Target, the addiction module toxin RelE from Bacteroidota: MLKLNVSKTEYFEKLVKKLTKKYRNIENDIDSFLAEIENIEDLGISLGSNLYKARIKNTDNNKGKSGGYRLISYLQLKDNELTMIYIYSKSQLENISENELDNIIVETYNRQR

Starting nanobody (both chains are numbered sequentially): QVQLQESGGGLVQAGGSLRLSCATSTHDPDIHSMAWFRQAPGKEREFVAVLDLYFSITDYANSVKNRFTISRDNAKNTVYLQMNSLKPEDTAVYYCAADGAGVTVRDEDEYDNWGQGTQVTVSS

All structures and effects on binding described here were computed, and none was measured experimentally.

## Variant 1

The starting nanobody, the first parent, received p.Phe55Gly + p.Asp99Asn + p.Val103Ser + p.Asp112Asn. In CDR2, Phe55 had rested against target Tyr11, Ile85, Tyr86, Ile104 and Glu107. In CDR3, Asp99 had grazed target Lys18, Val103 had met target Leu93, and Asp112 had lacked a stable partner. Predicted affinity was much lower, and no reliable binding mode emerged. Lost hydrophobic bulk was one plausible cause.

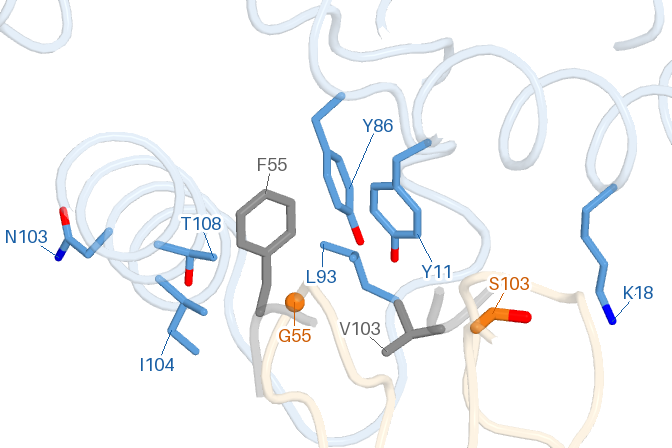
Changes p.Phe55Gly + p.Val103Ser near target Tyr11, Tyr86, Leu93 and Ile104, with old side chains gray, new ones orange and target residues blue. Here and below, any dashes link polar atoms that lie close in one sampled model; the text goes by what most predictions agree on, which may be fewer bonds.

## Variant 2

In p.His32Glu + p.Asp99Gln + p.Tyr111Gln, the CDR1 histidine had touched target Tyr11, Asp99 had skimmed target Lys18, and Tyr111 had made no lasting contact. Predicted affinity was essentially unchanged, and the parent was kept. Glu32 added a salt bridge to target Lys14 and Gln99 leaned on Lys18, without net benefit.

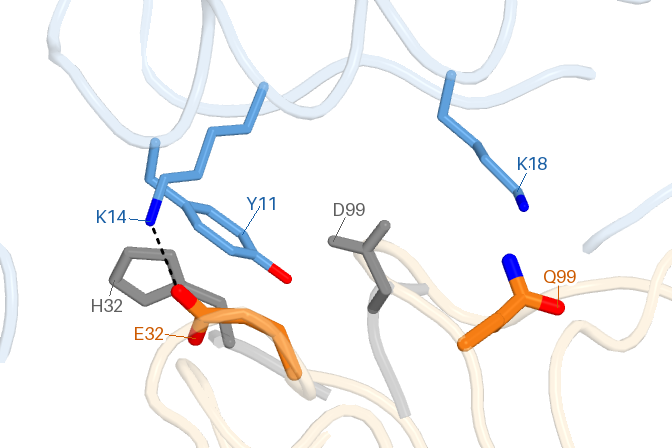
Changes p.His32Glu + p.Asp99Gln with target Tyr11, Lys14 and Lys18.

## Variant 3

On its own, p.Asp99Ser replaced the aspartate bordering target Lys18. It was expected to hurt, and the complex could not be modelled confidently. Because glutamine had been tolerated in variant 2, reach may have mattered more than charge.

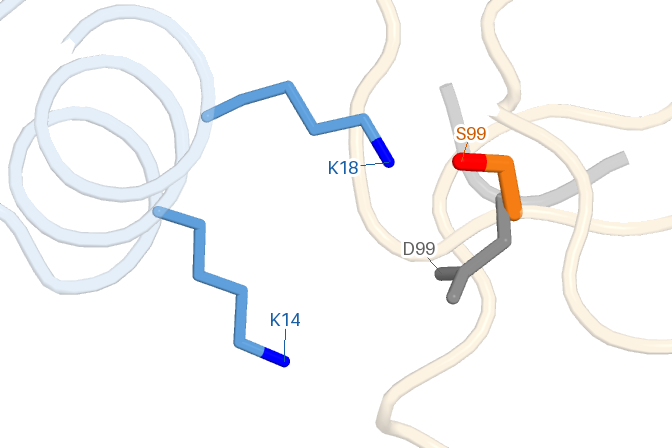
Change p.Asp99Ser with target Lys14 and Lys18.

## Variant 4

The CDR3 change p.Asp107Gln neutralized a residue that had formed a salt bridge with target Lys22. It was expected to enhance affinity, and this variant became the parent. Gln107 hydrogen-bonded to target Glu94, which an aspartate would tend to repel. The nanobody also repositioned: Tyr54 gained target Tyr86 and Thr108, Phe55 exchanged target Tyr11 for Ile105, and Asp52 lost its hydrogen bond to Tyr11. The benefit may have come from this broader rearrangement.

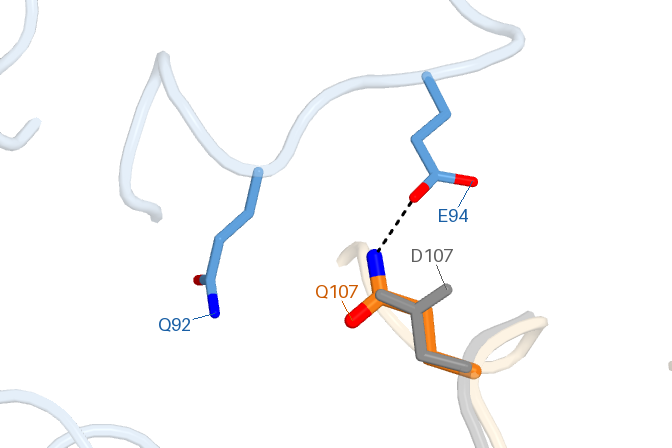
Change p.Asp107Gln with target Gln92 and Glu94, the old binder superimposed on the new pose.

## Variant 5

Next came p.Tyr54Asp + p.Phe55Ile + p.Val103Phe. Tyr54 had contacted target Tyr11, Tyr86 and Thr108; Phe55, target Tyr86, Leu101, Ile104, Ile105 and Thr108; and Val103, target Leu93 and Leu101. The combination was expected to reduce affinity sharply and gave no dependable complex. Removing both CDR2 rings or crowding position 103 could have spoiled the hydrophobic fit.

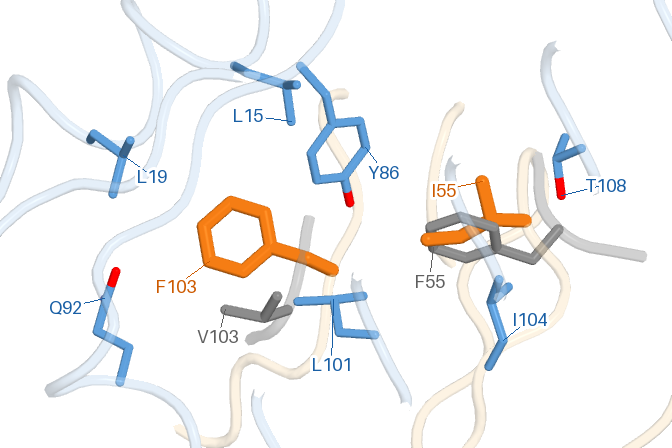
Changes p.Phe55Ile + p.Val103Phe among target Leu15, Tyr86, Leu101 and Ile104.

## Variant 6

This variant carried p.Ile31Glu + p.Gly100Gln + p.Val103Asp + p.Glu110Asp. Ile31 and Gly100 had brushed target Lys14 and Lys18, respectively. Val103 had adjoined target Leu93 and Leu101, while Glu110 had held Lys18 by a salt bridge and backbone hydrogen bond. Predicted affinity fell steeply, with placement uncertain. A carboxylate among leucines was a likely liability, though it was not tested alone.

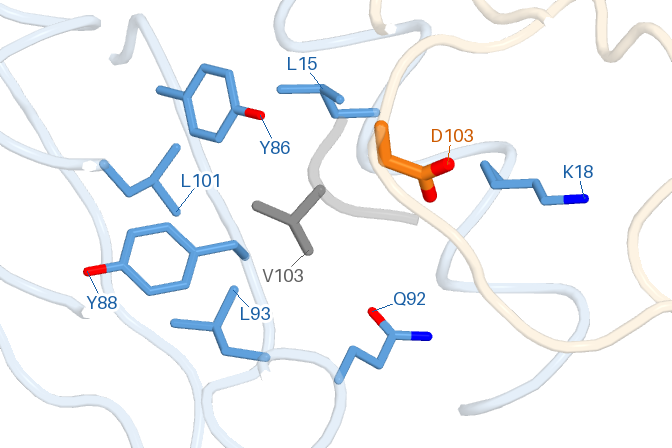
Change p.Val103Asp near target Tyr86, Leu93 and Leu101.

## Variant 7

The changes p.His32Tyr + p.Asp52Glu + p.Tyr54Glu + p.Glu110Asp involved all three CDRs. His32 had touched target Tyr11 and hydrogen-bonded to Lys14, and Asp52 had been unengaged. Tyr54 had lain against target Tyr11, Tyr86 and Thr108, and Glu110 had paired with target Lys18. The set was expected to help and was carried forward.

Tyr32 preserved the histidine's contacts, Glu52 hydrogen-bonded to Tyr11, Glu54 retained only Tyr11, and Asp110 scarcely reached Lys18. As the nanobody resettled, Phe55 regained Tyr11, Ile57 met target Tyr86 and Leu101, and Asp30 no longer faced the like charge of target Glu10. Better enclosure of Tyr11 possibly contributed, but no single change could be credited.

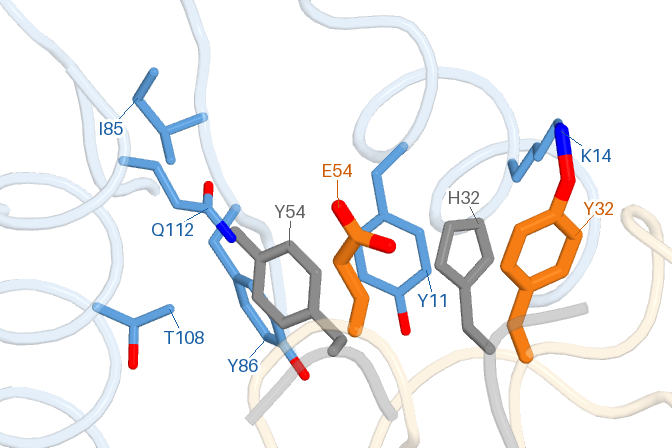
Changes p.His32Tyr + p.Tyr54Glu around target Tyr11, Lys14 and Tyr86.

## Variant 8

With p.Val105Leu, a CDR3 residue lacking a regular target partner was enlarged. Predicted affinity was far below the parent's. Leu105 reached target Lys18, while binder Asp59 lost its packing against target Glu94. These small differences did not explain so large a drop.

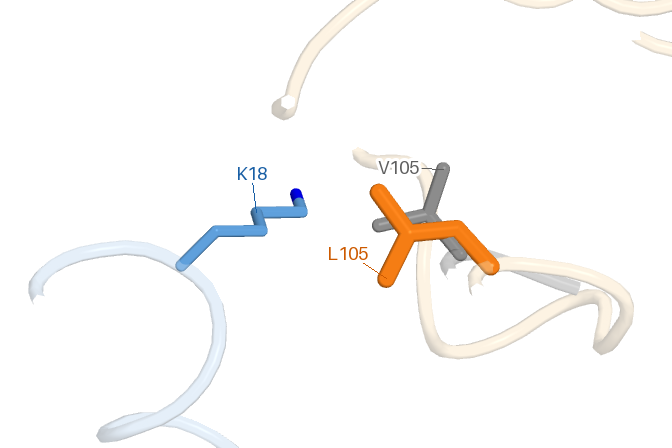
Change p.Val105Leu beside target Lys18.

## Variant 9

In CDR1, p.Asp30Ser replaced an aspartate in marginal contact with target Lys14. It was expected to reduce affinity. Ser30 made a backbone hydrogen bond to Lys14, and binder Asp99 and Asp112 formed salt bridges with target Lys14 and Lys18, respectively. The gained contacts left the decline unexplained.

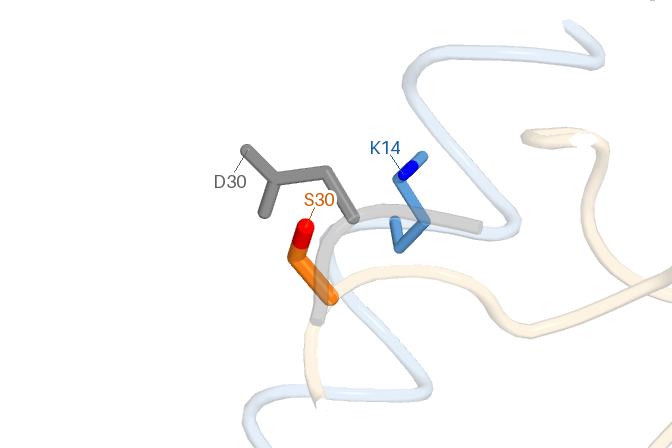
Change p.Asp30Ser beside target Lys14.

## Variant 10

The change p.Glu54Asp shortened a side chain lying against target Tyr11. Predicted affinity was lower. Asp54 only skimmed target Tyr11, Thr108 and Gln112, binder Asp30 again approached target Glu10, and Asp59 lost its packing with target Glu94. Since charge was conserved, the missing methylene probably mattered for covering Tyr11.

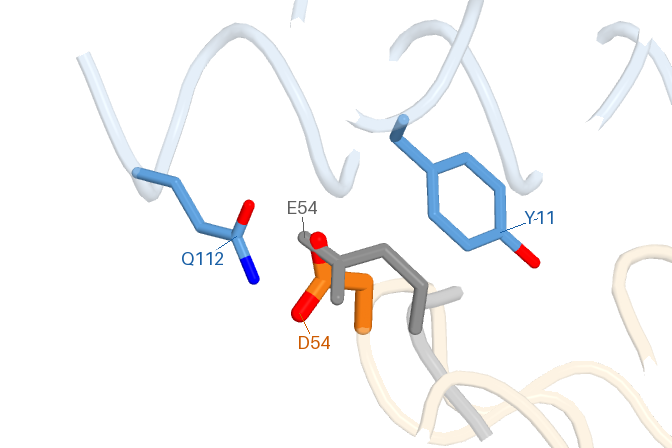
Change p.Glu54Asp with target Tyr11 and Gln112.

## Variant 11

In p.Tyr32Arg + p.Phe55Leu + p.Asp59Asn, Tyr32 had engaged target Tyr11 and Lys14, and Phe55 target Tyr11, Tyr86, Ile105 and Thr108. Asp59 had hydrogen-bonded to the backbone of target Glu94, Asn95 and Ile96. The changes were expected to hurt severely, and no credible arrangement was found. Repulsion between Arg32 and Lys14, loss of the Phe55 ring or weaker backbone bonding could each have contributed.

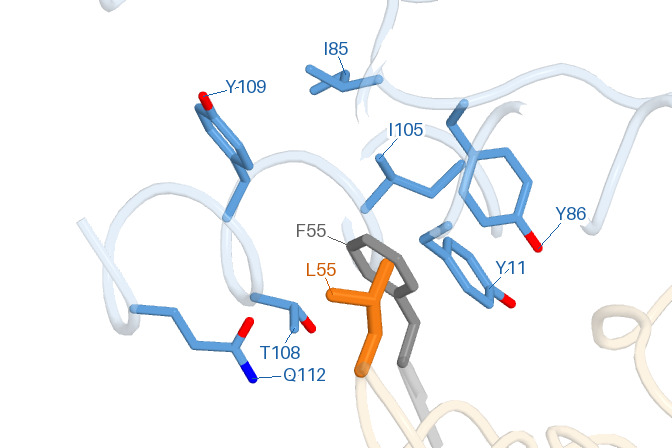
Change p.Phe55Leu among target Tyr11, Tyr86, Ile105 and Thr108.

## Variant 12

The next combination was p.Phe55Val + p.Gly100Glu + p.Thr104Asn + p.Asp110Leu. Phe55 had occupied the patch around target Tyr86, Thr104 had touched target Gln92, and Gly100 and Asp110 had bordered target Lys18. Predicted affinity was much lower, with the binding mode unresolved. Valine may have been too small for that patch, although the other changes confounded this reading.

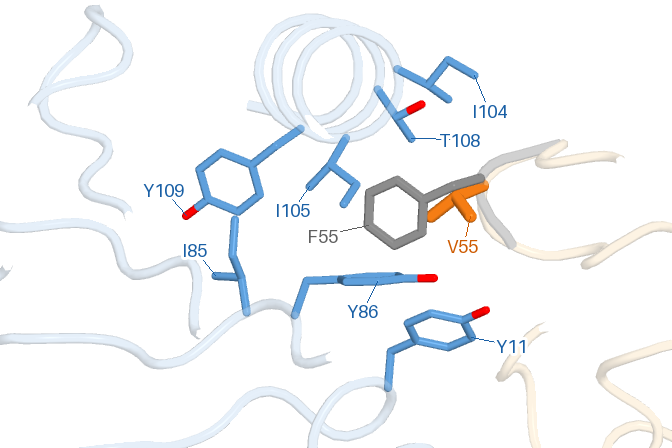
Change p.Phe55Val among target Tyr11, Ile85, Tyr86 and Ile105.

## Variant 13

Before p.Asp30Ser + p.Arg106Asn + p.Gln107Asp, Asp30 had grazed target Lys14 and Gln107 had no persistent partner. Arg106, in CDR3, had bonded to the target Gln92 backbone and formed a salt bridge with Glu94. The set was expected neither to help nor to hurt, so the parent remained. Ser30 was unengaged, Asn106 hydrogen-bonded to Glu94, and Asp107 paired with target Lys22. Framework Phe47 gained Glu94, while Gly102 lost its backbone bond to target Tyr11. Gains and losses apparently balanced.

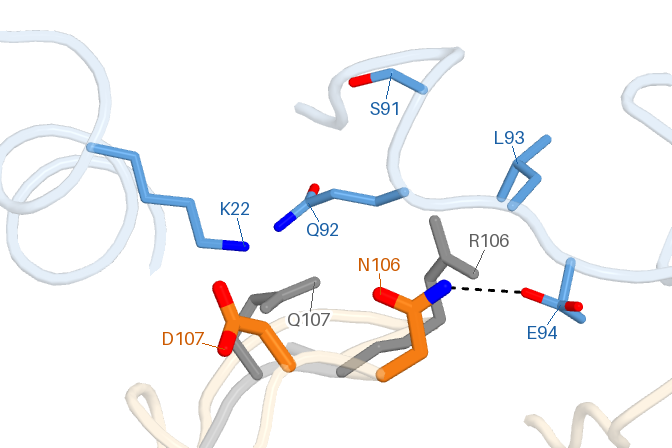
Changes p.Arg106Asn + p.Gln107Asp with target Lys22, Gln92 and Glu94.

## Variant 14

For p.Glu54Asp + p.Gly100Ser + p.Asp112Gln, the original glutamate had covered target Tyr11. Gly100 had lightly touched target Lys18, and Asp112 both Lys18 and Lys21. Affinity was expected to drop greatly, and the nanobody could not be placed reliably. The decline exceeded that of p.Glu54Asp alone, suggesting an added cost from losing glycine's flexibility or the charge near the lysines.

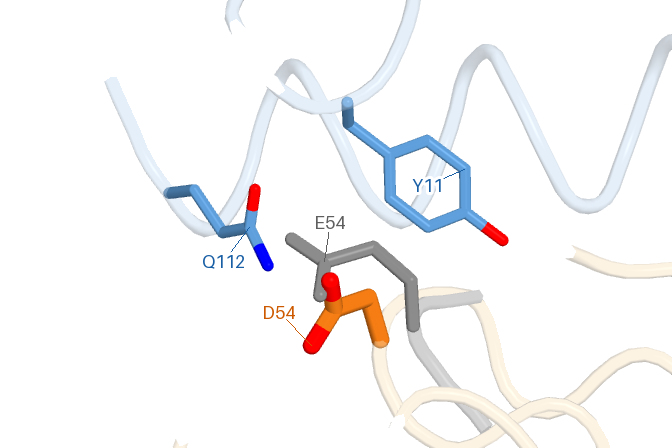
Change p.Glu54Asp near target Tyr11 and Gln112.

## Variant 15

This variant combined p.Glu54Ile + p.Ile57Leu + p.Asp59Ser + p.Arg106Tyr. Glu54 had contacted target Tyr11; Ile57, target Tyr86, Leu101 and Ile104; Asp59, the target backbone from Glu94 to Ile96; and Arg106, target Gln92 and Glu94. Predicted affinity decreased. Ile54 and Leu57 kept those partners and Tyr106 bonded to the Glu94 backbone, but Ser59 merely brushed target Asn95. Losing the aspartate's hydrogen bonds was a plausible cause.

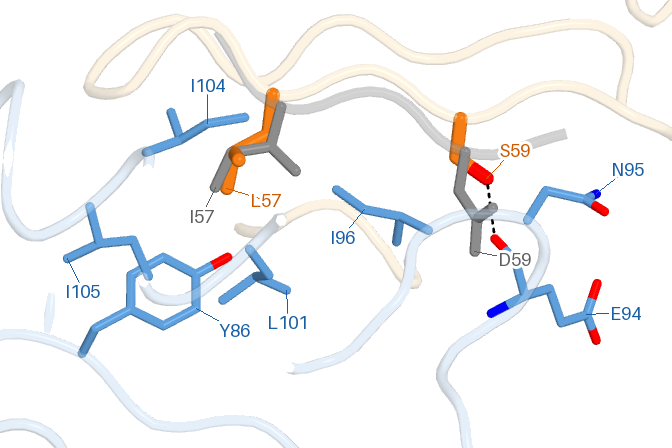
Changes p.Ile57Leu + p.Asp59Ser with target Tyr86, Glu94, Asn95, Ile96 and Leu101.

## Variant 16

In p.Glu52Asp + p.Val105Leu + p.Arg106Asn, Glu52 had hydrogen-bonded to target Tyr11, Val105 had been unengaged, and Arg106 had held target Gln92 and Glu94. Together they were expected to enhance affinity and were retained. Asp52 bonded to both Tyr11 and target Tyr86, Leu105 rested against target Lys18, and Asn106 kept the Gln92 backbone bond. Phe47 gained Glu94, while Ala101 lost Lys18. The added tyrosine bond may have helped; Leu105, unfavorable alone, apparently depended on its context.

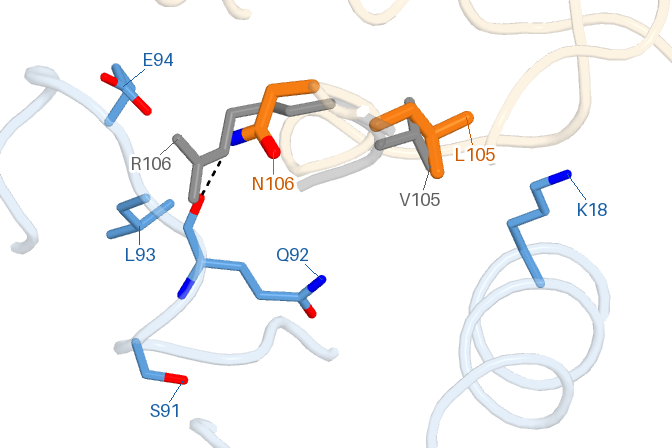
Changes p.Val105Leu + p.Arg106Asn with target Lys18, Gln92 and Glu94.

## Final design and target preferences

Variant 16 was the best overall, with a confidently modelled interface and far higher predicted affinity than the start: QVQLQESGGGLVQAGGSLRLSCATSTHDPDIYSMAWFRQAPGKEREFVAVLDLEFSITDYANSVKNRFTISRDNAKNTVYLQMNSLKPEDTAVYYCAADGAGVTLNQEDDYDNWGQGTQVTVSS

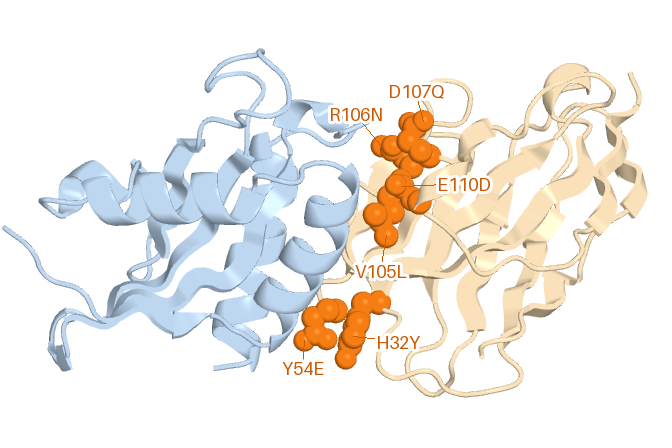
The final complex, target pale blue and binder pale orange, with side chains differing from the start as orange spheres.

The predictions favored surrounding target Tyr11 with binder Tyr32, Phe55, Ala101 and the Gly102 backbone, with glutamate preferred over aspartate at 54. Asp52 bridged target Tyr11 and Tyr86. The hydrophobic surface of target Ile85, Tyr86, Leu101, Ile104 and Ile105 suited an aromatic ring at 55 and an aliphatic side chain at 57.

At the polar margins, the models favored Asp59 against the target Glu94–Ile96 backbone and accommodated Asn106 beside target Gln92. Binder Asp30, Asp99 and Asp110 paired with target Lys14, Lys18 and Lys22, respectively. Extra salt bridges did not ensure higher predicted affinity, however, and neutral glutamine was preferred at 107 when tested alone.

The predictions argued against isolated serine replacements at 30 or 99, and against Leu105 without its accompanying changes. Every variant replacing Phe55, Asp59, Gly100 or Val103 also fared worse, although those positions were only changed in combinations.